# Side-chain swaps in a minibinder for a MerR family regulator

An arginine stands among the methionines and leucines of a helical stretch of the target, a bacterial MerR family transcriptional regulator. The starting design, an 80-residue minibinder, meets it with two aspartates and a phenylalanine.

Target sequence: MDTELIIFNEYCQKSHTDPTFIISLEEGGLIEIRTVDGERYLLASQLRELERYSHLYYDLSINIEGIDAIHHMLERMERLQQEVSFLRRQLRRFQTKDDFFQEEY

Starting binder: SSDAEQLAEIAEGLDRIFDSDEDPEVLLDRAKDYLRDKAREYLRSGEKVSKNVLRVMLAFLQELGPDQEGLDEVRELIAQ

Predicted complex (target, then binder):
């Protein structure tokens, strides 16, 4: 999906979300608020992530600091998974396709 | 203790693992073991743990990759 913009104030009204919560997320680098011609917008591509943060905050009572810590830890895990996947792909390039003679290291 | 304190403890334990000088695959396995051991400790001790904390543990386990045993143990705690 191409980058679509959602009017910030309309999103907050429809989702019953406190604008200060979303501004706090943006200040923490967790989402982007884009300003075009003086009007604030949210990226449609970020809505799934924003709804997850809103769920953590409103439904699970996890504060902004906790949401940031969760994001940071998930990001570290994702980077490690990417590194493992890269290394496994490189290993496979040098191994035969015949499993009968191969052992994992 | 509060949700924030329990989450900080879990995050600190994971940070210590990830800061270790080990291969990335070993670090991921140790993180899975750590979270699974925490879940087993809660089950054995009967300690009440907030569903907020358990759902965060589940998110971590899901991100770490396939570990059905760890996922099942955390899901069991949430169902209690």
């Amino acid at each position: 999906m191409d980058t679509e913009l959602i009017i910030f104030n309309e999103y907050c009204q429809k989702s019953h979300t406190d604008p200060t919560f979303i501004i706090s997320l943006e200040e923490g680098g967790l989402i982007e608020i884009r300003t075009v011609d003086g009007e604030r917008y949210l990226l449609a591509s970020q809505l799934r992530e924003l709804e997850r943060y809103s769920h953590l905050y409103y439904d699970l009572s996890i504060n902004i600091e906790g949401i940031d810590a969760i994001h940071h830890m998930l990001e570290r895990m994702e980077r490690l998974q990417q590194e493992v996947s890269f290394l496994r792909r490189q290993l496979r390039r040098f191994q035969t396709k015949d499993d009968f003679f191969q052992e994992e290291y | 203790s509060s949700d924030a304190e329990q989450l900080a403890e879990i995050a600190e334990g994971l940070d210590r693992i990830f800061d270790s000088d080990e291969d990335p695959e070993v670090l991921l396995d140790r993180a899975k073991d750590y979270l699974r051991d925490k879940a087993r400790e809660y089950l054995r001790s009967g300690e009440k743990v907030s569903k907020n904390v358990l759902r965060v543990m589940l998110a971590f386990l899901q991100e770490l990759g396939p570990d059905q045993e760890g996922l099942d143990e955390v899901r069991e705690l949430i169902a209690q």

All structures and binding effects here are computed, and only experiments could confirm them. Each design is compared with the parent sequence, meaning the best so far. Target residues are labelled as such; all others are the binder's.

## Design 1: D3E and N52A

Q: Which is predicted to bind more tightly, the D3E/N52A variant or the parent sequence?

A: The parent sequence. There, D3 in helix 1 grazes target L60, while N52 in helix 3 hydrogen-bonds to that residue's backbone and rests against target L60 and I62. The variant cannot be placed reliably. Losing the asparagine's amide is a plausible cause, but this design does not separate the swaps.

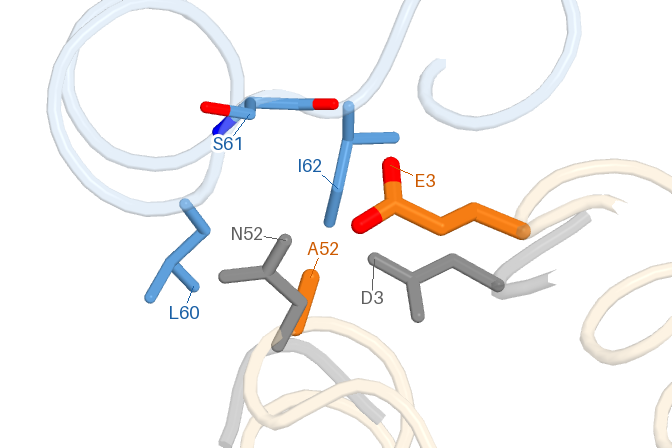
The N52A/D3E design near target L60, S61 and I62, with old side chains gray, new ones orange and target residues blue. Each close-up shows one of several predicted models, with close polar atoms joined by dashes; only those that persist from model to model count as bonds in the text.

## Design 2: E63Y

Q: Is predicted binding worse or better with E63Y?

A: Neither; it is about unchanged. E63 in helix 3 lies against target L74 and M77, near the like charge of target E78. Tyrosine hydrogen-bonds to that glutamate and keeps the methionine contact but loses the leucine. These effects may cancel, and the parent sequence stays.

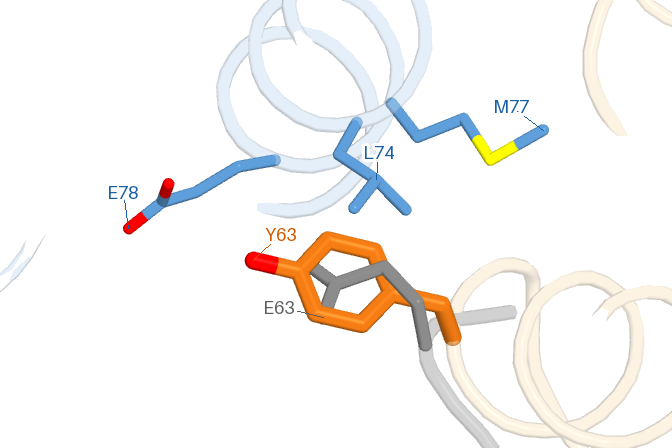
E63Y beside target L74, M77 and E78.

## Design 3: E25K

Q: Is E25K predicted to be deleterious to binding?

A: Yes, deleterious. E25 in helix 2 forms a salt bridge with target R88, and the lysine variant has no dependable bound arrangement. Bringing a positive charge toward the arginine probably causes repulsion.

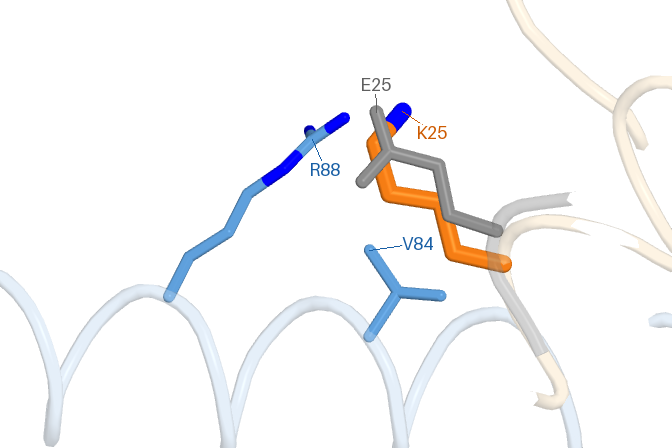
E25K laid onto the earlier pose, with target V84 and R88.

## Design 4: F60I

Q: Would F60I be considered an affinity-maturing swap?

A: No, it erodes predicted affinity. F60 in helix 3 nestles among target I70, M73, L74 and M77. With isoleucine, the binder's placement is uncertain. The smaller, branched side chain probably cannot cover this hydrophobic patch as the ring does.

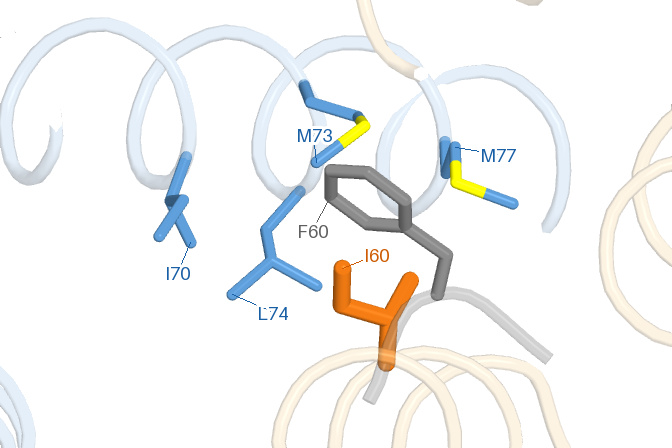
F60I among target I70, M73, L74 and M77.

## Design 5: A4S

Q: How is A4S predicted to fare against the parent sequence?

A: It fares better and is carried forward. Neither residue at this helix 1 position touches the target steadily, so direct contacts do not explain the gain. Elsewhere, P24 now meets target L80, R55 meets target S61, and Q62 hydrogen-bonds to target H55.

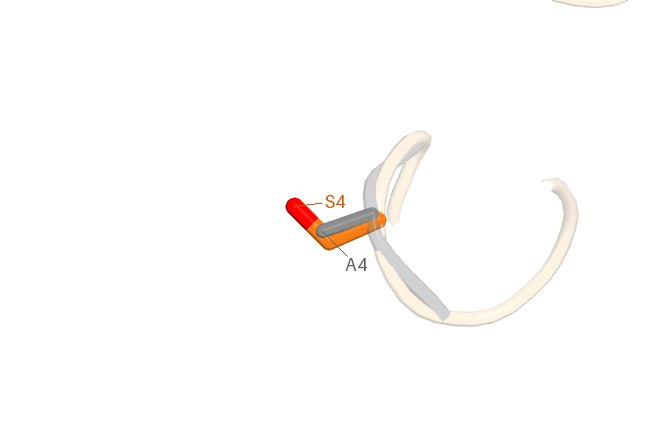
A4S, with the old binder laid onto the new pose and no target residue near enough to draw.

## Design 6: V56S

Q: Which is expected to bind more tightly, the V56S variant or the parent sequence?

A: The parent sequence, by far. V56 in helix 3 sits against target I70, whereas the serine variant finds no convincing fit. A small polar side chain is probably a poor partner for this hydrophobic surface.

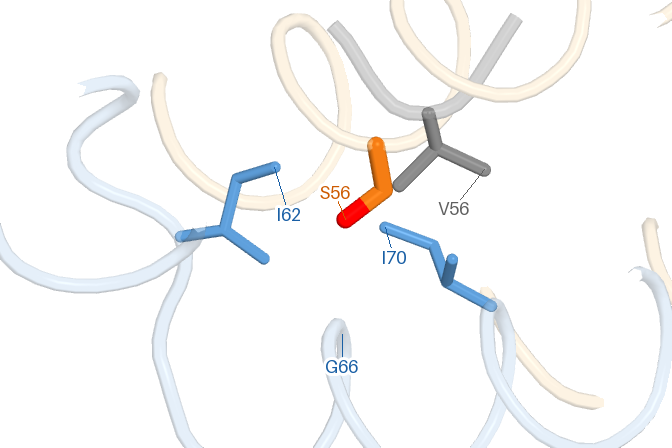
V56S near target I62, G66 and I70.

## Design 7: A11V

Q: Is modelled binding worse or better with A11V?

A: Better, so V11 is kept. In helix 1, alanine only brushes target M73, while valine also brushes target A69 and H72. S4 gains a hydrogen bond to target E65, and L7 settles against target E65 and A69. The hydrogen bond from Q62 to target H55 disappears, as does a salt bridge from E63 to target R52. The added bulk may seat helix 1 more favorably.

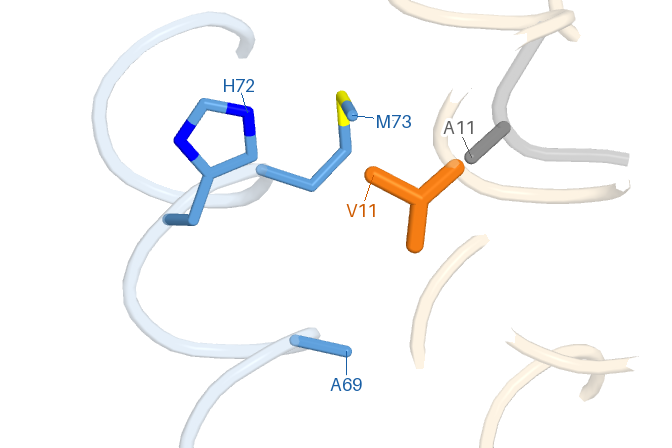
A11V facing target A69, H72 and M73.

## Design 8: E63Y and E73I

Q: Is pairing E63Y with E73I deleterious to predicted binding?

A: No, it is advantageous, and both swaps are kept. Y63 retains contact with target L74, M77 and E78 and removes the like-charge pairing, though a backbone hydrogen bond to target Q81 is lost. F60 also leaves target A69. Position 73 in helix 4 makes no lasting target contact before or after. E63Y alone is neutral in an earlier parent sequence and E73I is untested alone, so the credit belongs to the pair.

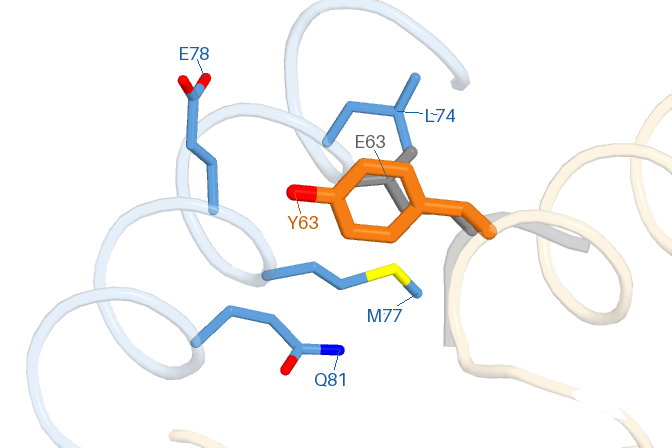
E63Y with target L74, M77, E78 and Q81.

## Design 9: N52A

Q: Would N52A alone count as affinity-maturing?

A: No, it sharply erodes computed affinity. In this parent sequence, N52 hydrogen-bonds to both the backbone and side chain of target N63, in a loop. Alanine can make neither bond and leans on target L60 instead. Helix 1 also changes partners, with S4 and L7 leaving target E65. The amide probably anchors this end of the interface.

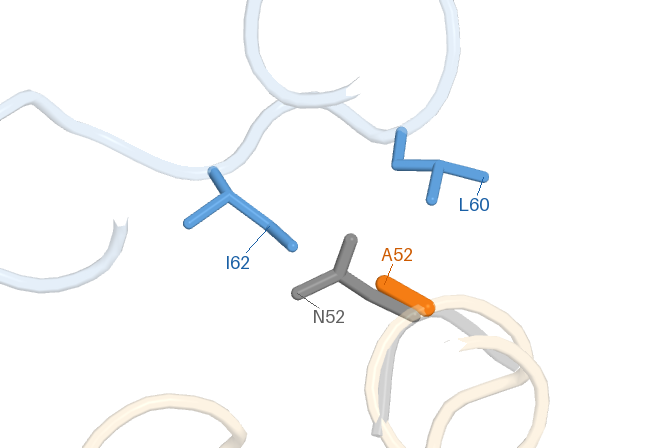
N52A near target L60 and I62, with the old binder laid onto the new pose.

## Design 10: E25A

Q: Briefly, how is E25A expected to fare against the parent sequence?

A: About equally, and it is not kept. Alanine gives up the salt bridge to target R88 and only skims target V84. The bridge therefore seems dispensable, suggesting that the trouble with E25K is its positive charge.

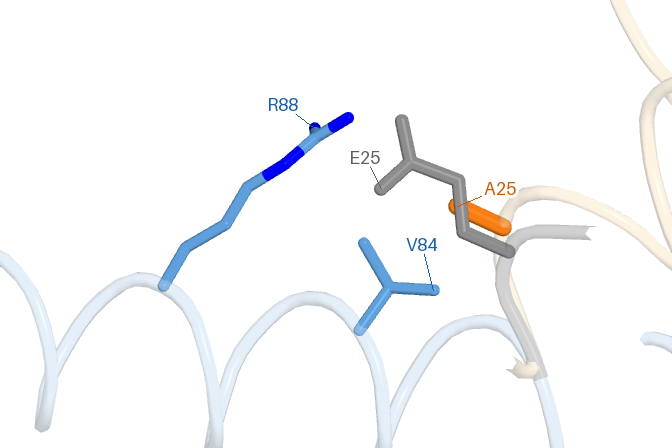
E25A beside target V84 and R88.

## Design 11: L7K

Q: Compare L7K with the parent sequence: which is modelled to bind more tightly?

A: The parent sequence, by a wide margin. L7 in helix 1 rests on target E65 and A69. Lysine still touches the glutamate and hydrogen-bonds to target N63, but loses the alanine. The new bond may not repay the lost nonpolar contact and the cost of partly burying a charge.

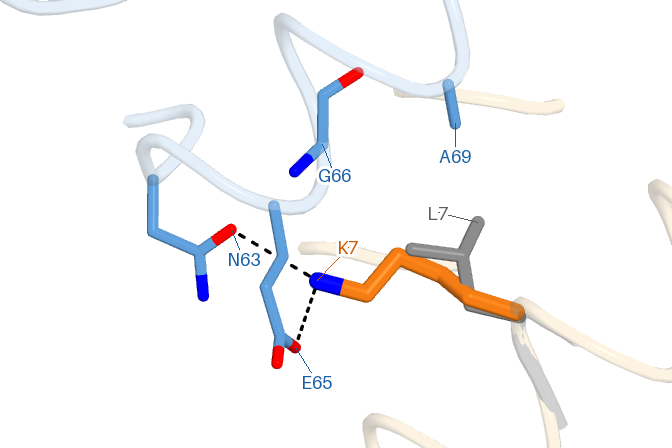
L7K among target N63, E65, G66 and A69.

## Design 12: L64T

Q: Is computed binding worse or better with L64T?

A: Far worse. Both side chains reach target M77 from helix 3, and the variant even adds contacts elsewhere, including L28 with that methionine. The contacts do not explain the drop, though the shorter, more polar threonine may fill the space less well.

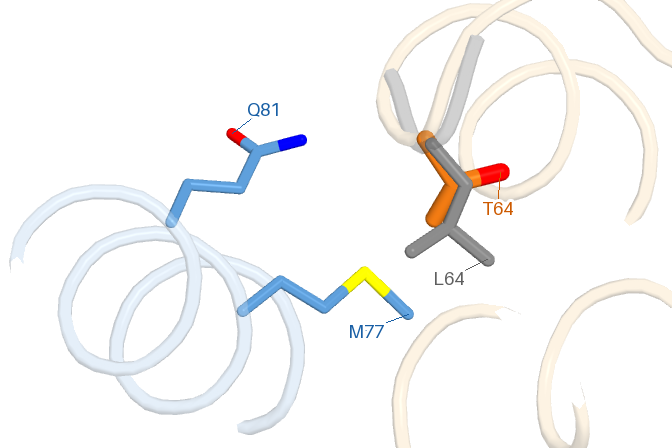
L64T next to target M77 and Q81.

## Design 13: R55H and L64F

Q: Are R55H and L64F together predicted to be deleterious?

A: Yes, severely. R55 in helix 3 touches target S61 and I62 and hydrogen-bonds to the serine's backbone; histidine keeps only the isoleucine contact. F64 still meets target M77, but F60 loses that partner and gains target A69. A weaker hold on the loop, crowding by the new ring, or both could be responsible.

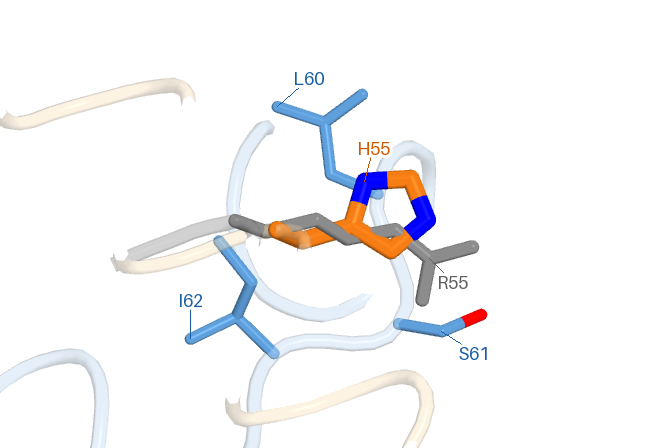
R55H beside target L60, S61 and I62.

## Design 14: E25D

Q: Would E25D be considered affinity-maturing?

A: No, predicted affinity stays about flat, and E25 remains. The shorter aspartate keeps the negative charge but lies against target V84 instead of bridging to target R88. Again, that bridge appears to add little.

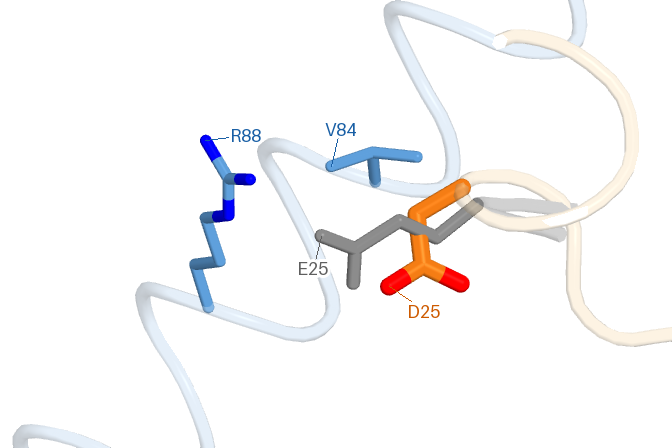
E25D with target V84 and R88.

## Design 15: E25A and L28Q

Q: How is the E25A/L28Q variant predicted to fare against the parent sequence?

A: It fares worse. A25 loses the bridge to target R88, and position 28 in helix 2 trades target L80 and Q81 for target M77. P24, L27 and F60 lose contact with target E83, L80 and M77, respectively. Since E25A alone is neutral, the polar glutamine is the likely cause, perhaps by unsettling the hydrophobic packing.

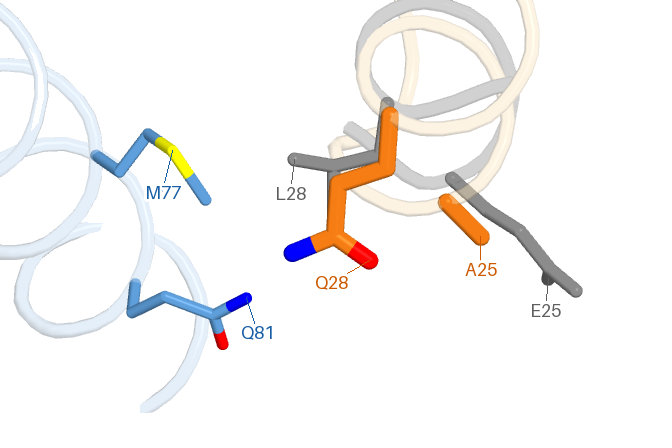
The L28Q/E25A design near target M77 and Q81, with the old binder laid onto the new pose.

## Design 16: A59V

Q: Which is predicted to bind more tightly, the A59V variant or the parent sequence?

A: The A59V variant, which becomes the parent sequence. A59 in helix 3 scarcely reaches target I70, whereas valine sits against it. The extra methyl groups probably fill spare room in the hydrophobic patch shared with V56 and F60.

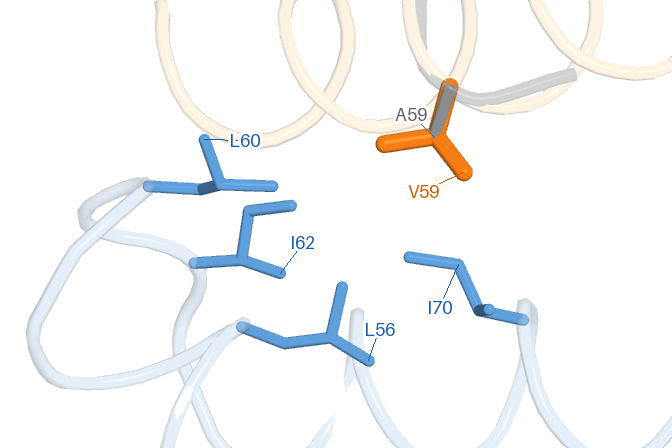
A59V among target L56, L60, I62 and I70.

## Design 17: D15N

Q: Is expected binding worse or better with D15N?

A: Neither, so D15 stays. This helix 1 aspartate hydrogen-bonds to target H72 and forms a salt bridge with target R76. Asparagine makes only a hydrogen bond to the arginine. That may suffice because D19 also offers the arginine a negative charge.

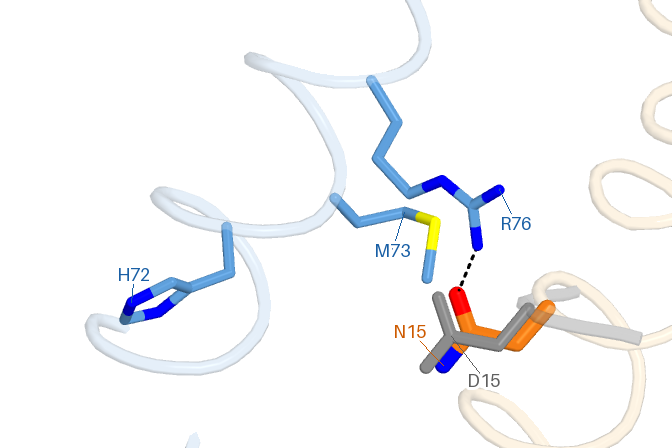
D15N facing target H72, M73 and R76.

## Design 18: E25K and L27F

Q: Is combining E25K with L27F deleterious to modelled binding?

A: Yes, deleterious. K25 loses the bridge to target R88. F27 in helix 2 touches target L80 as leucine does, but P24 and L28 lose that partner, and P24 also leaves target E83. E25K alone is unfavorable in an earlier parent sequence, so the ring's own effect is unclear.

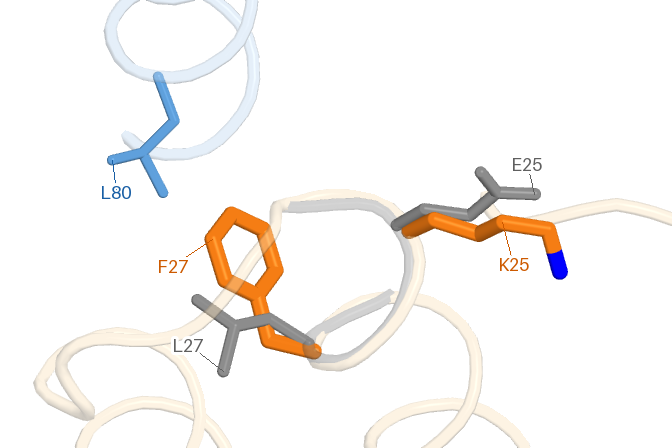
The L27F/E25K design near target L80, with the old binder laid onto the new pose.

## The final sequence

Design 16 is the best overall. It carries A4S, A11V, A59V, E63Y and E73I, has a confidently modelled interface, and is predicted to bind far better than the start.

Final binder: SSDSEQLAEIVEGLDRIFDSDEDPEVLLDRAKDYLRDKAREYLRSGEKVSKNVLRVMLVFLQYLGPDQEGLDIVRELIAQ

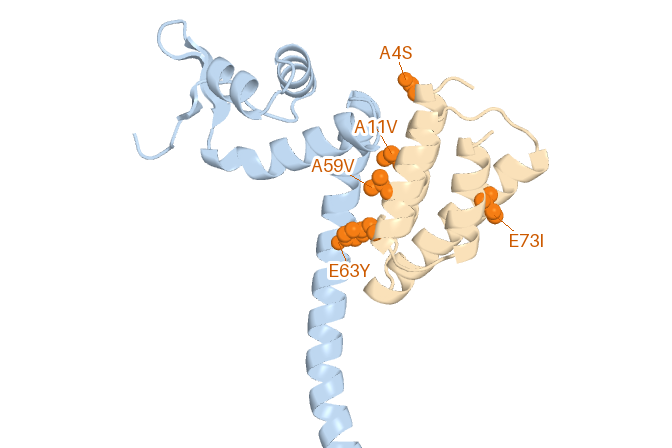
The final complex, with the target pale blue, the binder pale orange and the side chains changed from the start as orange spheres.

## What this target wants

The predictions favor hydrophobic side chains along target I70, M73, M77 and L80: valines at binder positions 56 and 59, phenylalanine at 60 and leucines at 28 and 64. L14 and F18 also line this surface, though neither is tested. Near target A69, they favor leucine at 7 and valine at 11. Serine at 4 helps, as does the Y63/I73 pair.

At the target loop, the predictions favor hydrogen bonding through N52, and possibly R55. Opposite target R76, position 15 accepts aspartate or asparagine. Opposite target R88, position 25 accepts either acid or alanine, but lysine is disfavored. Above all, they argue against removing the amide at 52 or placing polar or charged side chains at 7, 56 and 64.